# Varying a minibinder against a Comamonadaceae sn-glycerol-3-phosphate transporter

The target was an sn-glycerol-3-phosphate transporter from Comamonadaceae, possibly just one domain of it: MSHPFSARHALVLGALLLGTAASAQNNNSTSDWAGWTFGLSPYTLHYSDAKKENEWEPDDEKHSYVWLVQAEKRLDARHIAGLALFSNSFGQFTQYAYYGWQFQPLDSLPGLYAKVTAGVIHGYKEPYHKKIPFNHKSGWGLTAIPAIGYQITPHWSAQLNILGNAGLMAQINYTLR

The starting binder had 76 residues and three helices: QGGFAAAVLSQLKGNLDKDDLAALIVFYRVVIHNLQKQIEKYKKEGDSPDNLESIRDLRAIKKGAEKALAALLAQQ

The two are predicted to dock like this:
Amino acid sequence: MSHPFSARHALVLGALLLGTAASAQNNNSTSDWAGWTFGLSPYTLHYSDAKKENEWEPDDEKHSYVWLVQAEKRLDARHIAGLALFSNSFGQFTQYAYYGWQFQPLDSLPGLYAKVTAGVIHGYKEPYHKKIPFNHKSGWGLTAIPAIGYQITPHWSAQLNILGNAGLMAQINYTLR
Amino acid sequence: QGGFAAAVLSQLKGNLDKDDLAALIVFYRVVIHNLQKQIEKYKKEGDSPDNLESIRDLRAIKKGAEKALAALLAQQ
């Protein structure tokens, strides 16, 4: 039914994408840790949509505690790549390996940033596999995540991830110098 | 095997300053805590093939994170 090394495949792919992108860019000539950001989320706000989705899936669902940990490398002025490990709202362990763009949408507020990431996601398995639009019942899929955040200090930022119409996820980040 | 933790460890060649080291130690403690919580959740849900596979994967990732944490603590 499922393939026995699914999470390891996602981690290997994430590591290869991060390594390949770093090799293709001049970012490897910088300091060892410059441009790495580590993120944590202990909280996701779900709007009431989880109950409506139970009608689409006949099994009764309960919200699970959502957590996220994330490691992300800045590749150049606008481009990022990273890996997120999290528990989705249905309690399934999920991995997201991504490439993305980070930019400042307002010149008058230079601490404000926006991100859009896209990549390979794994963990939305039956019966919740249809919660991600481009997702197979084995749990493999493609997704894109927009986010907005604010760089409070050179190290610390706060970020809000927009999870489609399902909810919002708050995240705190620390960037190594 | 080594996975994510091995990739992060290969990036620890440079000395971290005191604040960055402290932040990474907290990060890995949170990673390990959340992985253990996920393992316990799957254990409570029963021994389905998907749950057992997930538990094996989570344990491997947790072991890697524990090695990374130990290496960071040795630098204190």

The site lay mainly on the target's strands, across a hydrophobic surface that included Phe38, Leu40, Trp67, Val69, Leu83, Phe93, Tyr174 and Leu176. The binder's second helix made most of the contacts, while the loop before it rested against target Trp33.

All structures and outcomes here were computed rather than measured, with changes in binding reflecting how a structure prediction model rated each interface. Each candidate added mutations to the template, meaning the best binder so far, and was compared with it.

## 1. Q1G + N34P

Binder Gln1 grazed target Arg8, and Asn34, in the second helix, lay against target Trp67. The pair was predicted to impair binding severely and was dropped. The model could not place this binder with confidence. Proline lacks the amide hydrogen that a helix needs, so it may have distorted the main contact helix.

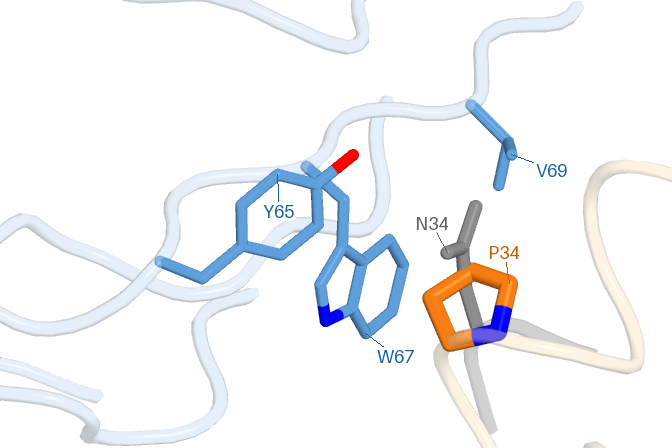
N34P laid onto the template's pose, with the old side chain in gray, the new one in orange, and target Tyr65, Trp67 and Val69 in blue. Dashes in these pictures mark polar contacts in a single prediction; the discussion ignores those that don't recur across predictions.

## 2. L12V + N34P

Leu12, in the binder's loop, touched target Trp33, and Asn34 touched target Trp67. Predicted binding was again far weaker, leaving the template unchanged. No reliable pose emerged. The shared proline was the likeliest cause of both results, although it was never tried alone.

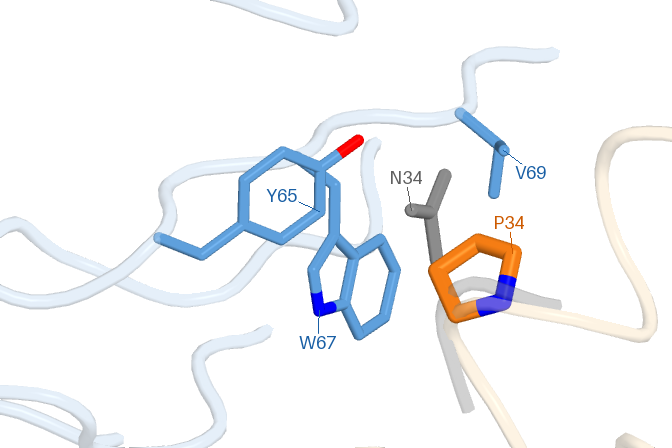
N34P beside target Tyr65, Trp67 and Val69.

## 3. Q1S + G14P

Binder Gln1 and Gly14, both outside the helices, made only glancing contact with target Arg8 and Trp33, respectively. By the model, this candidate was more likely to bind, and it became the template. The pose shifted, yet neither new residue held a steady contact that would explain the gain. Replacing flexible glycine with proline may have stiffened the loop.

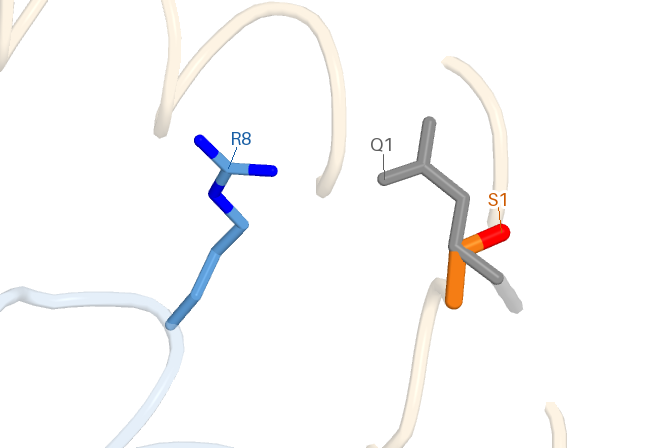
Q1S with target Arg8.

## 4. L9F + L12V

Leu9, in the binder's first helix, had no consistent partner, and Leu12 now only brushed target Trp33. The mutations were expected to enhance affinity, and both were carried forward.

In another shifted pose, Phe9 settled against target Val69, Ala71, Leu83 and Leu85, while Val12 remained marginal. Binder Val8 reached target Leu83 and binder Asp50 formed a salt bridge with target Lys125, though some other contacts were lost. The larger aromatic side chain probably covered a hydrophobic patch that leucine had missed, but its effect was not separated from that of L12V.

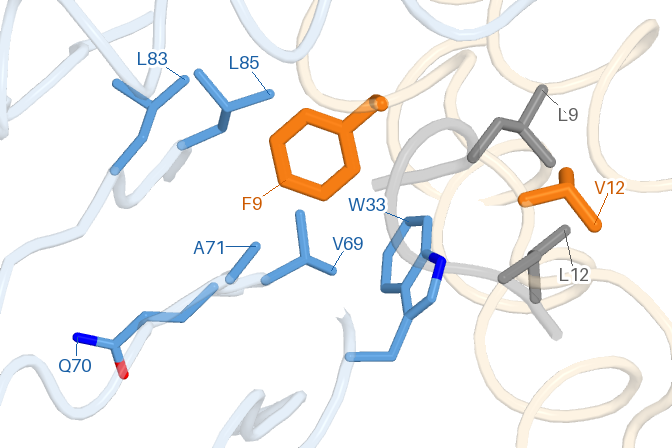
L9F + L12V, with the old binder laid onto the new pose, near target Trp33, Val69, Ala71, Leu83 and Leu85.

## 5. K13T + F27E

Binder Lys13 leaned on target Thr30 and Trp33, and Phe27 on target Phe38 and Val69. Much weaker predicted binding ruled this candidate out. Thr13 had no stable contact, while Glu27 sat against target Phe38 and Leu40. Burying a carboxylate among nonpolar groups is costly, which plausibly compounded the loss of the ring and the loop contacts.

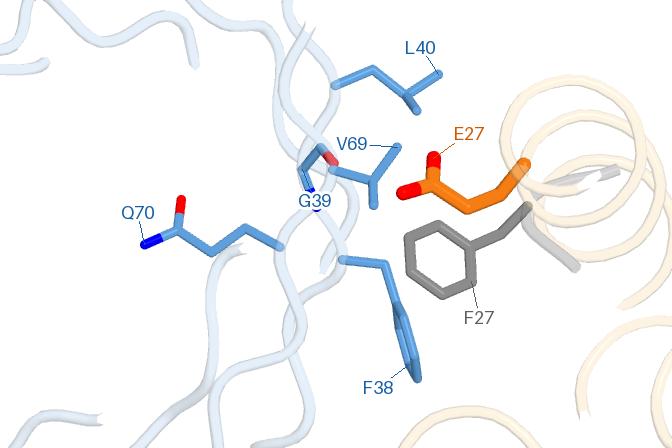
F27E among target Phe38, Leu40 and Val69.

## 6. V31Y + L35A

In the binder's second helix, Val31 met target Val69, and Leu35 skimmed target Trp67 and Phe93. These changes were expected to reduce affinity sharply and were discarded. The model found no trustworthy arrangement of the complex. Tyrosine may have been too bulky, or alanine may have weakened the binder's own packing.

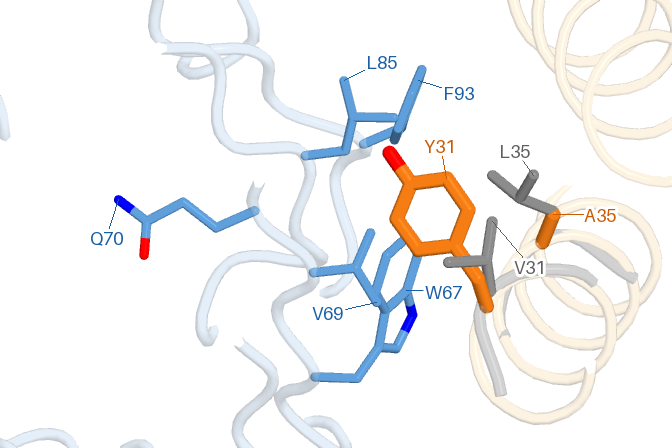
V31Y + L35A laid onto the template's pose, near target Trp67, Val69, Leu85 and Phe93.

## 7. K13V + V31Y

Binder Lys13 contacted target Thr30 and Trp33, and Val31 contacted target Val69. The model judged this candidate far less likely to bind, so the template stood. Once more the pose was uncertain. A second such result with Tyr31 strengthened the suspicion that this position had little spare room.

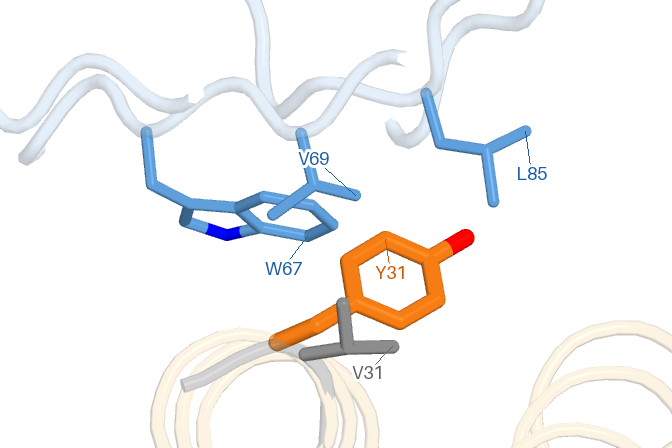
V31Y laid onto the template's pose, beside target Trp67, Val69 and Leu85.

## 8. A23G + L24V

Binder Ala23 rested on target Tyr174, and Leu24 on target Phe38 and Leu176. Shortening both was predicted to impair binding, and neither change was kept. Gly23 lost its contact, whereas Val24 retained both partners. Glycine and valine also favor helices less than the residues they replaced, so looser packing and a less stable helix could both have contributed.

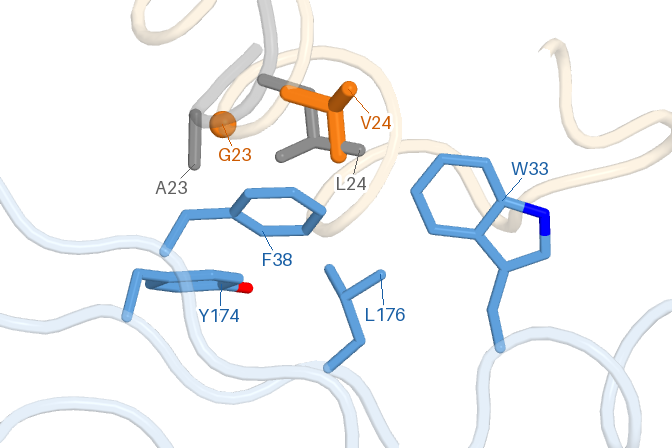
A23G + L24V with target Trp33, Phe38, Tyr174 and Leu176.

## 9. K13P + K41E

Binder Lys13 lay against target Thr30 and Trp33, while Lys41 hydrogen-bonded to the backbone of target Gly91. Predicted binding was stronger, making this the new template.

Pro13 nestled against target Trp33 and Leu176. Its neighbor Pro14 gained contacts with target Asn28 and Ser29, plus a backbone hydrogen bond to target Thr30. Glu41 had no lasting partner. Consecutive prolines may have held the loop in a complementary shape, although neither mutation was tested alone.

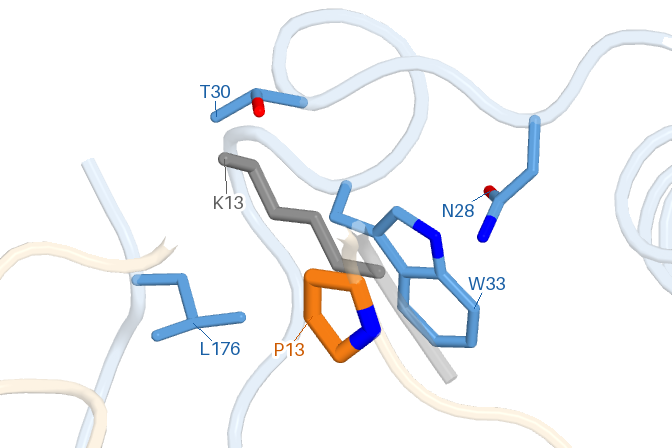
K13P near target Asn28, Thr30, Trp33 and Leu176.

## 10. E53K + L58D

In the binder's third helix, Glu53 formed a salt bridge with target Lys125, and Leu58 touched target Phe93. Expected affinity hardly moved, and the template was retained. Lys53 lost the bridge, while Asp58 stayed against target Phe93. Binder Leu35 and Gln38 also gained contact with that ring, perhaps compensating. Alternatively, the bridge may have mattered little.

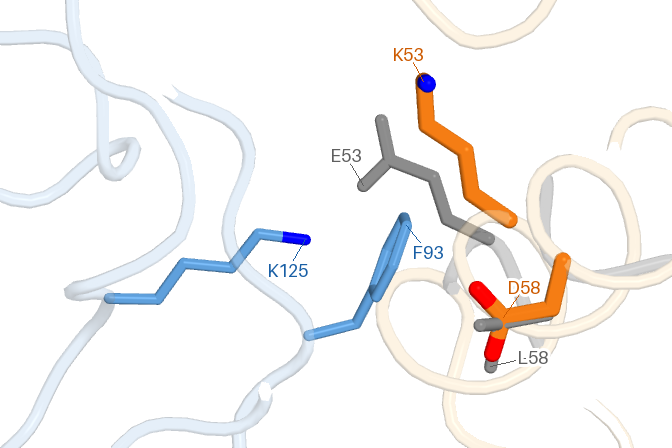
E53K + L58D with target Phe93 and Lys125.

## 11. F27R + S54R

Binder Phe27 covered target Phe38, Gly39 and Val69, whereas Ser54 scarcely reached target Lys125. The pair was predicted to impair binding greatly and was rejected.

Arg27 still touched target Phe38 and hydrogen-bonded to the backbone of target Gln70, while Arg54 brought a like charge near target Lys125. Repulsion may have contributed, but the setbacks with either charge at binder position 27 suggested a need for a hydrophobic side chain there.

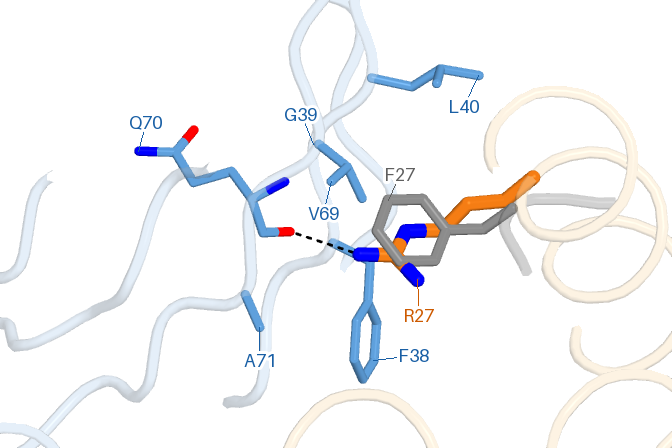
F27R among target Phe38, Gly39, Val69 and Gln70.

## 12. P13D + V31A

Binder Pro13 sat against target Trp33 and Leu176, and Val31 against target Val69. This candidate was less likely to bind, by the model, and was set aside.

Asp13 kept target Trp33 and hydrogen-bonded to target Ser31, but binder Pro14 lost its contacts with target Asn28 and Ser29 and its bond to Thr30. Ala31 still reached target Val69. A looser loop, a smaller hydrophobic surface, or both could explain the decline.

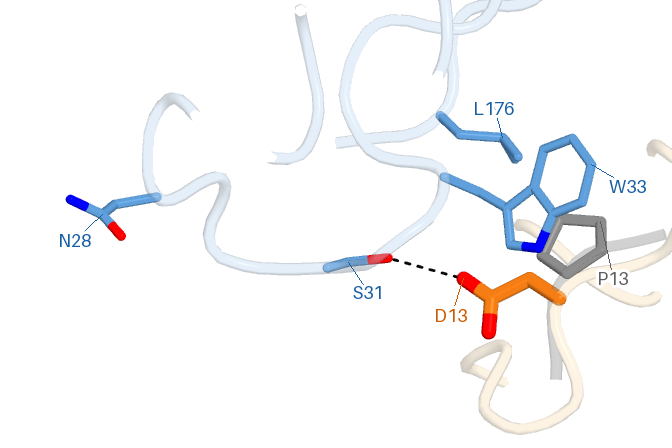
P13D beside target Asn28, Ser31, Trp33 and Leu176.

## 13. H33M + D57P

Binder His33 lightly touched target Tyr65, as Asp57 did target Phe93 and Gln95. Predicted binding was about the same, so the template stayed. Met33 remained peripheral, and Pro57 made no steady contact. This helical proline may have been tolerated because the third helix carried less of the interface than the second.

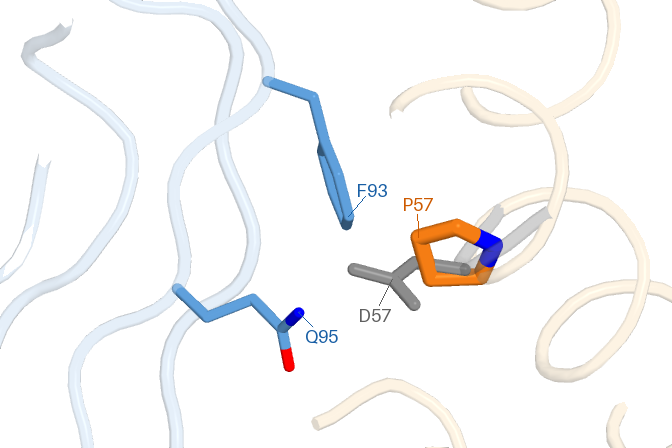
D57P with target Phe93 and Gln95.

## 14. G2S + S54L

Binder Gly2 and Ser54 were just within reach of target Gln95 and Lys125, respectively. The model found this candidate about as likely to bind as the template, and it was not adopted. Both new residues stayed at the fringe. Binder Glu53 lost its salt bridge with target Lys125, again suggesting that it was dispensable.

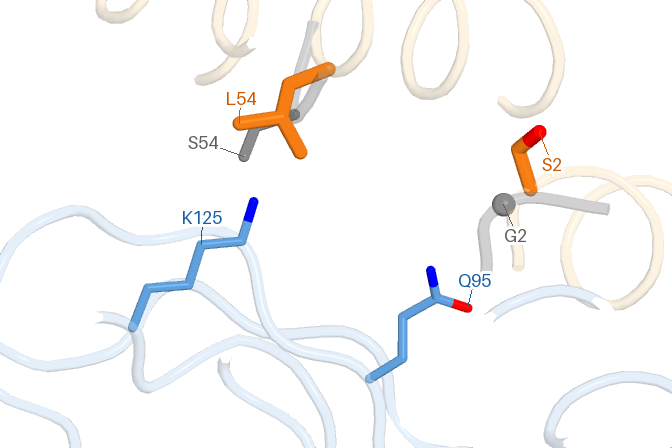
G2S + S54L near target Gln95 and Lys125.

## 15. S1G + D57Q

Binder Ser1 grazed target Gln95 and Trp140, and Asp57 grazed target Phe93 and Gln95. The mutations left expected affinity essentially unchanged and were not kept. Gly1 remained marginal, and Gln57 gained a hydrogen bond to target Gln95 as the salt bridge to target Lys125 disappeared. Polar contacts at an interface's edge compete with water, which may explain the lack of effect.

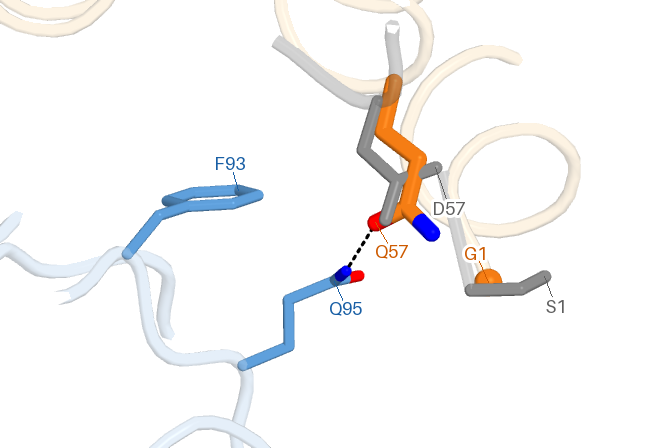
S1G + D57Q with target Phe93 and Gln95.

## The best design and what the target favors

Candidate 9 was the best overall. It carried Q1S + L9F + L12V + K13P + G14P + K41E, and its predicted binding was far stronger than the starting binder's, with a confidently modelled interface.

Its sequence was: SGGFAAAVFSQVPPNLDKDDLAALIVFYRVVIHNLQKQIEEYKKEGDSPDNLESIRDLRAIKKGAEKALAALLAQQ

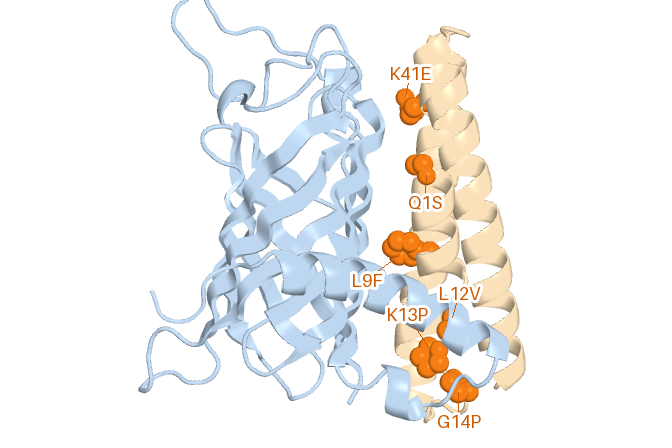
The final complex, with the target in pale blue, the binder in pale orange, and side chains that differ from the start as orange spheres.

The predictions favored an unbroken second helix with a hydrophobic face: binder Ala23 against target Tyr174, Leu24 and aromatic Phe27 against target Phe38, and compact Val31 against target Val69. Binder Asp20, Asn34, Gln38 and Tyr42 flanked this face with hydrogen bonds, though of these only Asn34 was varied. Also favored were binder Phe9 on the patch around target Leu83 and Leu85, and a Pro13–Pro14 loop beside target Thr30 and Trp33. Because mutations came in pairs, these individual preferences remained inferences.

The binder's N-terminus and the tested third-helix positions tolerated varied side chains. In the second helix, the predictions argued against proline at 34, either charge at 27, a bulky ring at 31, and trimming 23 and 24 together.